# Nanobody design against a bacterial HTH LytTR-type domain-containing protein

Target sequence: MGNVLDIPRAPVTTVTGLRPRVHRRPRVSRVVARRNKSLVFLDPKKIWAFEAADRLTFVHSREGRFAIDLSLAAIEASFGRALFRVHRNWVVNLAYVKELERVMGGTSLTIGGDLERGEQTIRAPVSHDRAKALRNVLLKNATGLRNL

Starting nanobody: QVQLVESGGGLVQAGGSLRLSCAVSGRTFVFTSVGWFRQAPGKEREFVATINIDKGSTLYADSVKGRFTISRDTAKNMVFLQMNSLKIEDTALYYCAVSSYTITSTANVDRFYSYWGQGTQVTVSS

A model of the two together, with the target as the first chain:
């Protein structure tokens, strides 16, 4: 689904059967987070994931982890289809998913920079009940492996 | 919930050695890296060393290269910091911490670590 910058707030896509197409740019041009007593201004297109922990919400990017005042539910509503809830505590930006891996005890997701360049990444858990849906979304219109 | 417990600190003479241990427990969080940090009284917390628990790759602060070695025992969920040739300036409270991030640089890395232990004191005397 692409990056979050200018993603329509109320998207509707035209498909077979002539459904209305709603094209809206996202209303959010910056994400404001906290670092200590400072405000940090983040580009939504560069955000990797959001995490709920210890009654707080954090945003993850190449620059690290920062606190934010929105719930994961509010974040999903604000950023549209680019984000995918993978765990009750994690919402990820699908544009930055680099690897989906079965590990001991479940499924793990690698998110972030380019693996080929050795760039920084994060790992996020995928809950059991979300793994199939995530795989289907990531493999939609994909090529390279047969019978997807 | 992730819990981190450091041990192995103590008083040691300059030139001596200590081995710190970090026991990591809890299963609700996927992490890739375990690191050691230290903080001397009146100073900012600084990075010491980190290890990628899957690949075994390591990074060290310049101040400890050649003297400190970080290692892991994945069967026991433990990470160790072997500290040799200790100097008075190594005196600090030593923390272990865990991160979901792969760590590729030693500068300003503490913001990538999500859970921290309570620390173990290392005191190096003359």
């Amino acid at each position: 689904m692409g990056n979050v910058l200018d993603i329509p707030r109320a998207p509707v896509t035209t498909v077979t059967g002539l459904r209305p197409r709603v094209h809206r740019r996202p209303r959010v041009s910056r994400v404001v987070a906290r670092r200590n007593k400072s405000l940090v201004f983040l580009d939504p297109k560069k955000i990797w994931a959001f995490e709920a922990a210890d009654r707080l919400t954090f945003v993850h990017s190449r620059e690290g982890r920062f606190a934010i005042d929105l719930s994961l539910a509010a974040i999903e509503a604000s950023f549209g289809r680019a984000l995918f809830r993978v765990h009750r505590n994690w919402v990820v930006n699908l544009a930055y998913v680099k690897e989906l891996e079965r590990v001991m005890g479940g499924t793990s997701l690698t998110i972030g920079g380019d693996l080929e360049r050795g760039e920084q990444t994060i790992r996020a858990p995928v809950s059991h009940d979300r793994a199939k849906a995530l795989r289907n979304v990531l493999l939609k219109n994909a090529t390279g492996l047969r019978n997807l | 919930q992730v819990q981190l417990v450091e041990s192995g600190g103590g008083l040691v003479q300059a030139g001596g050695s200590l081995r710190l241990s970090c026991a990591v427990s809890g299963r609700t969080f996927v992490f890739t890296s375990v690191g050691w940090f230290r903080q001397a009284p009146g100073k900012e917390r600084e990075f010491v060393a980190t290890i990628n628990i899957d690949k075994g790759s390591t990074l060290y602060a310049d101040s400890v290269k050649g003297r400190f070695t970080i290692s892991r025992d994945t069967a026991k969920n433990m990470v160790f910091l072997q500290m040799n040739s200790l100097k008075i300036e190594d005196t600090a409270l030593y923390y272990c911490a865990v991160s979901s991030y792969t760590i590729t640089s030693t500068a300003n890395v503490d913001r990538f670590y999500s859970y921290w232990g309570q620390g173990t004191q290392v005191t190096v005397s003359s």

The site centres on two stretches of the target, His60 to Phe66 and Gln120 to Pro125, along with Trp48. The binder's CDR3 loop spans both stretches, while CDR1 and CDR2 meet target Arg123. Residues are numbered sequentially along each chain, without an antibody numbering scheme. All structures and outcomes here are computed predictions, and none has been measured.

## 1. Position 112

With phenylalanine 112 changed to serine, the binder is predicted to underperform the starting design. In CDR3, Phe112 rests against target Glu63, Gly64 and Gln120, and the serine variant has no reliable modelled placement. Serine is probably too small to cover that surface, so Phe112 stays.

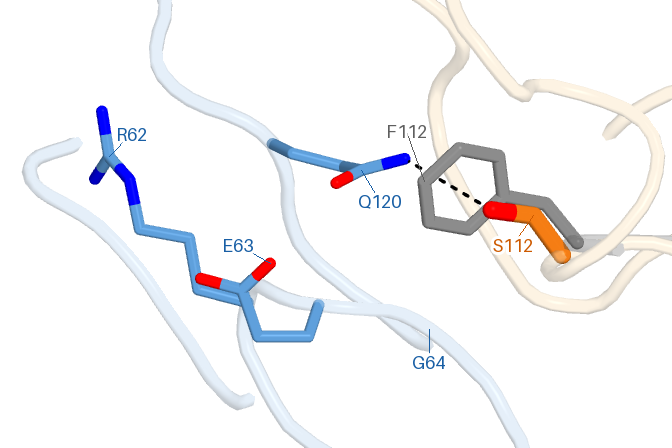
Phenylalanine 112 to serine near target Glu63, Gly64 and Gln120, with the old side chain gray, the new one orange and target residues blue. The close-ups each come from a single predicted structure, whose polar contacts are dashed; the text goes by what most predictions agree on, which may be fewer bonds.

## 2. Position 32

For threonine 32 to tryptophan, the predicted call is no real change in binding. Thr32, in CDR1, only grazes target Arg123, and tryptophan finds no lasting contact. Nearby, gains and losses seem to cancel: binder Thr104 gains hydrogen bonds while Ser100 and Thr102 lose some. The mutation is not kept.

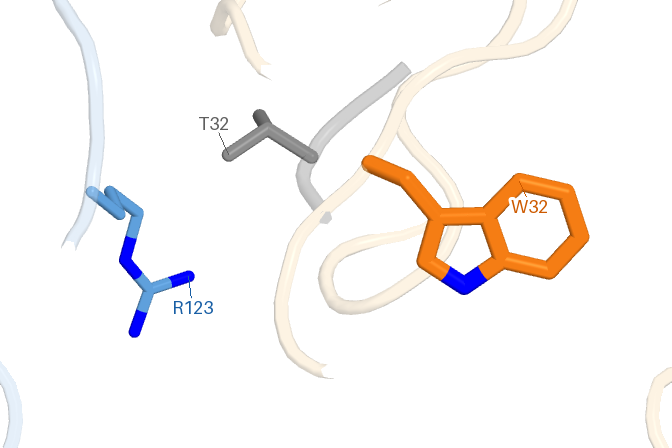
Threonine 32 to tryptophan beside target Arg123.

## 3. Position 111

Arginine 111 to asparagine is a probable improvement. In CDR3, Arg111 forms a salt bridge with target Glu63 and hydrogen-bonds to its backbone, but also lies near the positive target Arg35. Asn111 makes a backbone-to-backbone hydrogen bond with target Arg65 and leans on Phe66. Relief of charge repulsion and a closer fit plausibly outweigh the lost salt bridge. This becomes the best design so far.

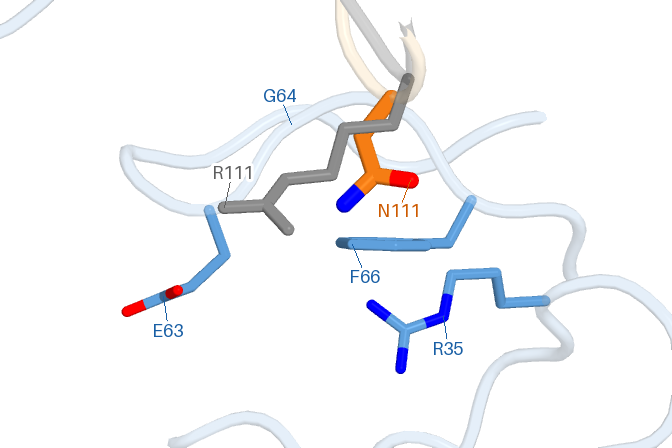
Arginine 111 to asparagine among target Arg35, Glu63, Gly64 and Phe66.

## 4. Position 114

The binder bearing serine 114 to alanine is expected to perform like the best design so far. Ser114, in CDR3, touches and hydrogen-bonds to target Arg65. Alanine keeps only the touch, and binder Thr32 settles against target Arg123. The hydroxyl appears to add little, but Ser114 stays.

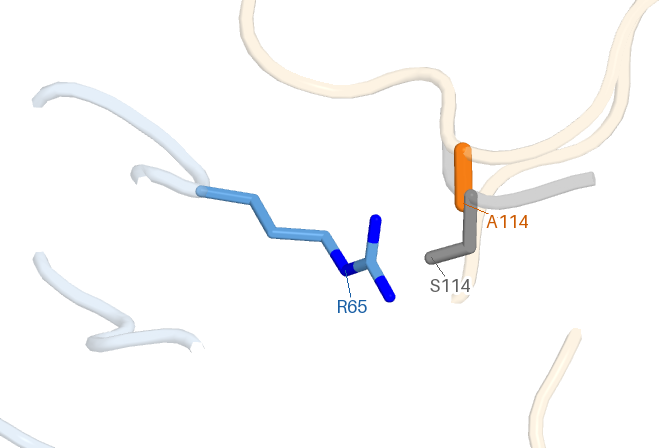
Serine 114 to alanine beside target Arg65.

## 5. Positions 101 and 104

The variant with tyrosine 101 to valine and threonine 104 to asparagine, both in CDR3, is modelled as a severely compromised binder. Tyr101 nestles among target Trp48, His60, Gly64, Gln120 and Ile122, hydrogen-bonding to His60 and the backbones of Ser61 and Gly64. Valine reaches only Ile122.

Asn104 hydrogen-bonds to target Glu119, Gln120 and Thr121, where threonine made only glancing contact. However, the binder shifts and its Asp54 loses a salt bridge to target Arg123. The emptied pocket is a likely cause, though the mutations are not separated. Neither is kept.

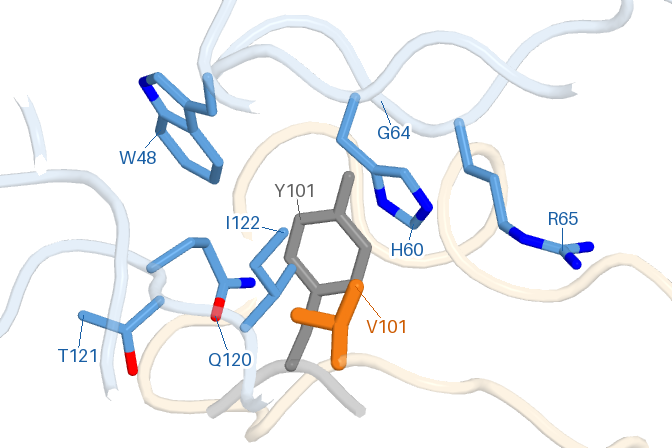
Tyrosine 101 to valine among target Trp48, His60, Gly64 and Ile122.

## 6. Positions 101 and 111

With tyrosine 101 to lysine and asparagine 111 to arginine, the binder is predicted to fall far below the best design so far. No dependable binding position emerges. Lysine may suit the aromatic-lined pocket poorly, and arginine undoes the gain of trial 3, so both could contribute. Both are dropped.

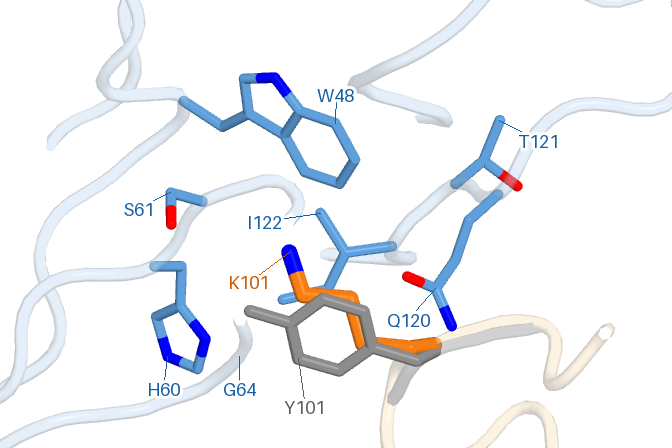
Tyrosine 101 to lysine, with the variant overlaid on the earlier design's pose, near target Trp48, His60 and Ile122.

## 7. Position 32

For threonine 32 to glutamine, the predicted call is enhanced binding. Where threonine brushes target Arg123, glutamine lies against it and hydrogen-bonds to both the side chain and backbone of Thr121. Binder Phe29 also gains contact with target Val103, Gly105 and Gly106, although binder Thr102 loses a bond to Thr121. A flexible amide seems to reach partners that threonine and tryptophan miss. Gln32 joins Asn111 in the best design so far.

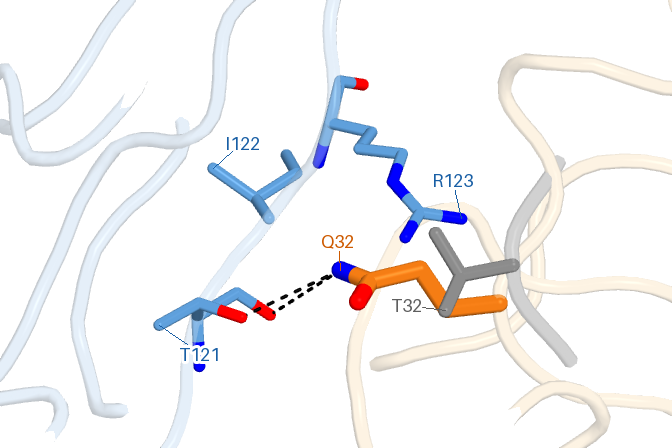
Threonine 32 to glutamine beside target Thr121, Ile122 and Arg123.

## 8. Positions 101 and 114

Tyrosine 101 to isoleucine with serine 114 to tryptophan is a probable major impairment. Ile101 retains only target Gln120 and Ile122, without the tyrosine's hydrogen bonds. Trp114 leaves target Arg65 for Leu56, Phe58 and Ala67. The binder moves, and its Phe29 loses the contacts gained in trial 7. Either mutation could be responsible, and neither is kept.

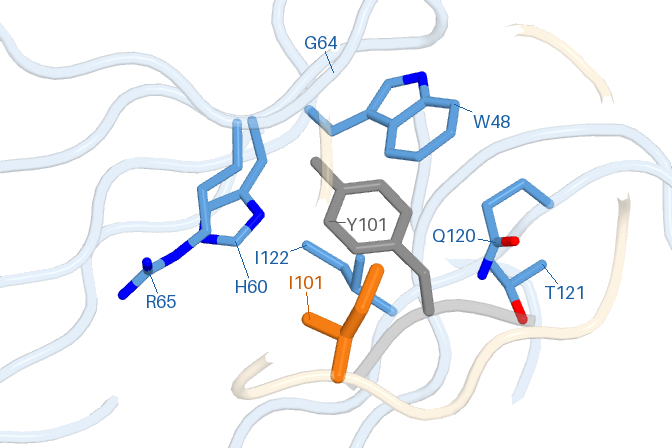
Tyrosine 101 to isoleucine among target Trp48, His60, Gln120 and Ile122.

## 9. Position 101

The binder bearing tyrosine 101 to isoleucine alone is expected to perform far worse than the best design so far. It has no convincing placement on the target. This mutation is therefore enough for a large predicted loss without Trp114. A branched hydrophobic side chain apparently cannot replace the ring and its hydroxyl, and Tyr101 stays.

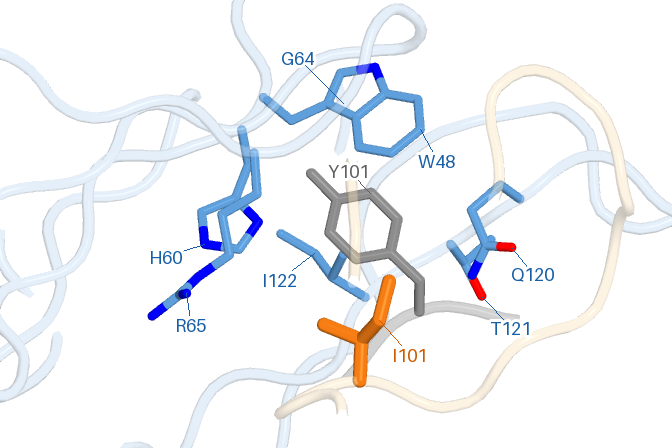
Tyrosine 101 to isoleucine near target Trp48, His60, Gly64 and Ile122.

## 10. Position 101

The tyrosine 101 to phenylalanine variant is modelled as a compromised binder. The ring keeps the same neighbours, but the hydrogen bonds to target His60, Ser61 and Gly64 disappear, and CDR1 loses some contact. The loss is smaller than with isoleucine, which suggests that ring and hydroxyl each contribute. Tyrosine is retained.

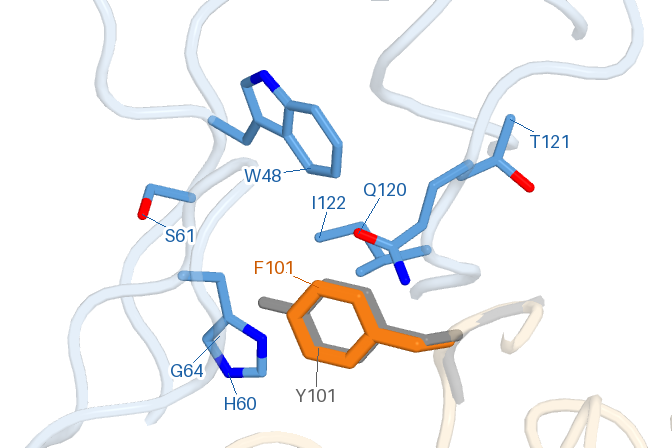
Tyrosine 101 to phenylalanine among target Trp48, His60, Ser61 and Gly64.

## 11. Positions 103 and 113

With isoleucine 103 to tyrosine and tyrosine 113 to glutamate, the binder is predicted to trail the best design so far by a wide margin. Before and after, these CDR3 positions only skim target Gln120 and Arg65, respectively, so their own contacts do not explain the result. Binder Tyr101 loses contact with target Trp48 and its bonds to Ser61 and Gly64, suggesting that one or both mutations disturb the loop. Both are discarded.

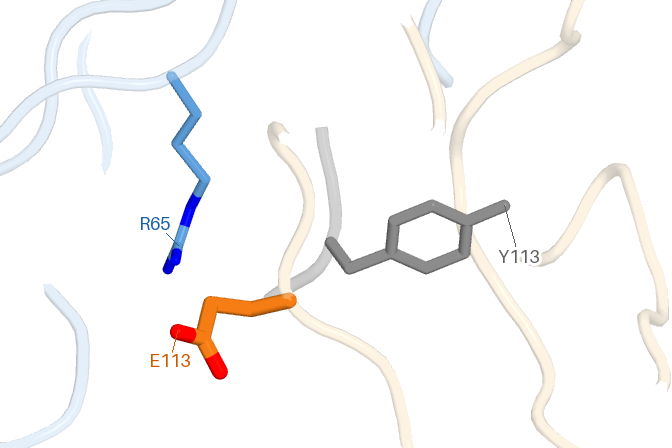
Tyrosine 113 to glutamate near target Arg65.

## 12. Positions 54 and 101

For aspartate 54 to tyrosine with tyrosine 101 to valine, the predicted call is sharply reduced binding. The binder's Asp54, in CDR2, pairs with target Arg123, whereas the uncharged Tyr54 holds no stable contact. Val101 again reaches only target Ile122, and the binder docks differently. Two anchors are lost together, so their shares are unknown. Neither mutation is kept.

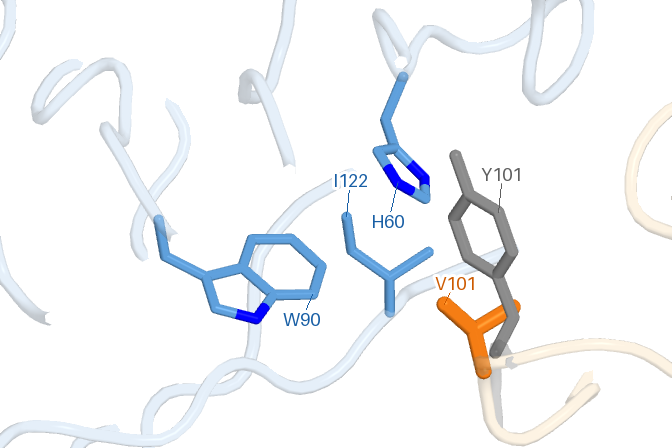
Tyrosine 101 to valine, with the old binder overlaid on the new pose, near target His60, Trp90 and Ile122.

## 13. Positions 54 and 114

Aspartate 54 to glutamate with serine 114 to tyrosine is a probable impairment. Glu54 preserves the salt bridge to target Arg123, while Tyr114 touches target Arg65 without hydrogen-bonding to it. Binder Tyr115 gains a bond to the target's own Asp54, but binder Phe29 and Val30 lose contacts. Since alanine is tolerated at 114, added bulk at either position seems a likelier cause than the missing bond. Both are dropped.

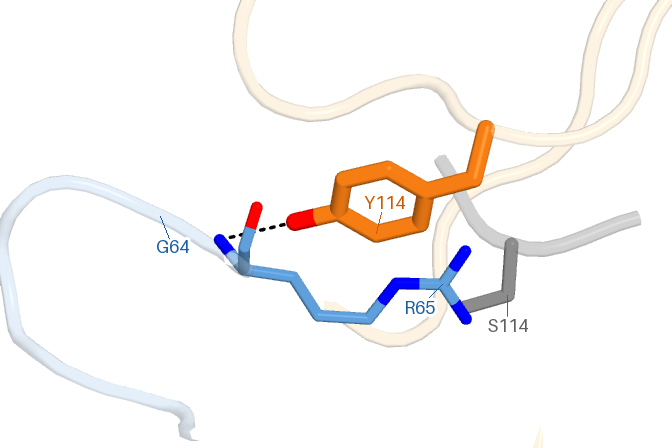
Serine 114 to tyrosine near target Gly64 and Arg65.

## 14. Positions 102 and 113

The binder bearing threonine 102 to serine and tyrosine 113 to tryptophan is expected to outperform the best design so far. Ser102, in CDR3, keeps the threonine's hydrogen bonds to target Gln120 and the Thr121 backbone, and adds one to the Thr121 side chain. Trp113, like tyrosine, only grazes target Arg65, and binder Phe112 loses contact with target Arg62. The extra bond may help, but so might a change in loop support from Trp113. Both are carried forward without separate credit.

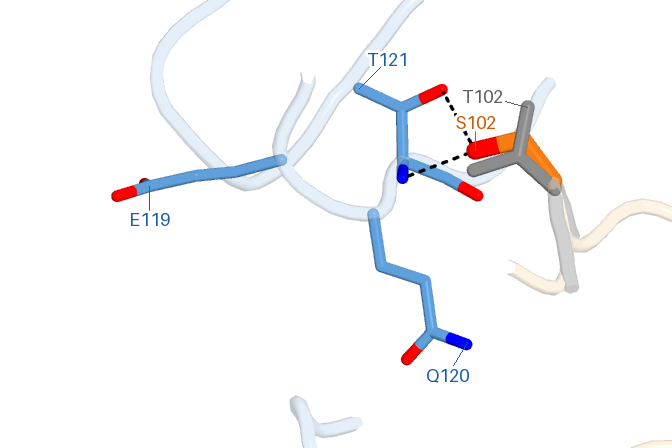
Threonine 102 to serine beside target Glu119, Gln120 and Thr121.

## 15. Position 104

The threonine 104 to proline variant is modelled as equivalent to the best design so far. Threonine lightly touches target Gly118 and Gln120, and proline only Gln120. Binder Ser102 and Ile103 gain bonds to Gln120, while Asn111, Phe112 and Ser114 each give up a contact. The changes appear to balance, and Thr104 stays.

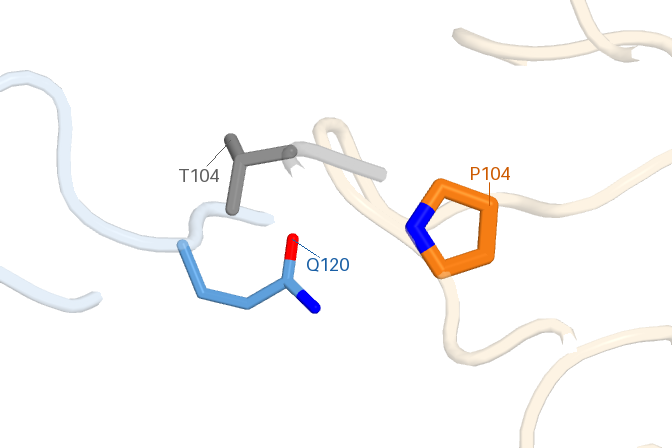
Threonine 104 to proline, with the old binder overlaid on the new pose, near target Gln120.

## The resulting design

The best design overall comes from trial 14. It carries Gln32, Ser102, Asn111 and Trp113, and is predicted to bind far better than the start, with a confidently modelled interface.

Final nanobody: QVQLVESGGGLVQAGGSLRLSCAVSGRTFVFQSVGWFRQAPGKEREFVATINIDKGSTLYADSVKGRFTISRDTAKNMVFLQMNSLKIEDTALYYCAVSSYSITSTANVDNFWSYWGQGTQVTVSS

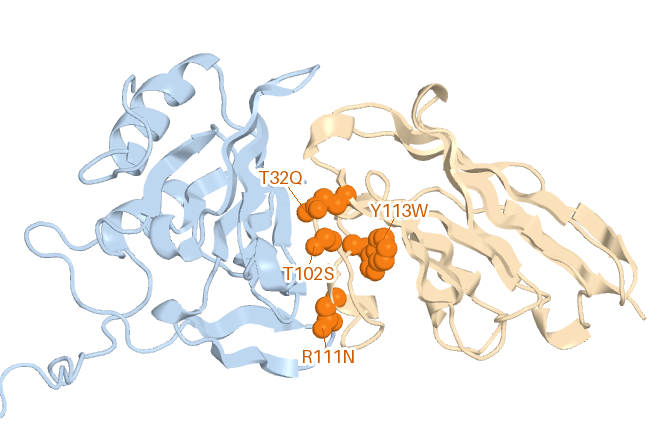
The whole final complex, with the target pale blue, the binder pale orange and side chains that differ from the start as orange spheres.

## What this target wants from a binder

The predictions favor tyrosine at binder position 101 above all, with its ring between target Trp48, His60 and Ile122 and its hydroxyl hydrogen-bonded. They also favor a ring at 112 over serine, a neutral amide at 111 near target Arg35, and glutamine at 32 to reach target Thr121. Binder Ser100 and Ser102 bond along the target's Gln120 to Arg123 stretch, with Ser102 favored in combination with Trp113. Binder Phe29 and Val30 supply hydrophobic contact and Asp54 a salt bridge, though none is tested alone.

Small residues at 114, and threonine or proline at 104, are tolerated. The predictions argue against replacing Tyr101, shrinking Phe112 or restoring arginine at 111. Larger residues at 54 or 114, and Tyr103 with Glu113, also warrant caution, although they fare poorly only in paired mutations and are never isolated.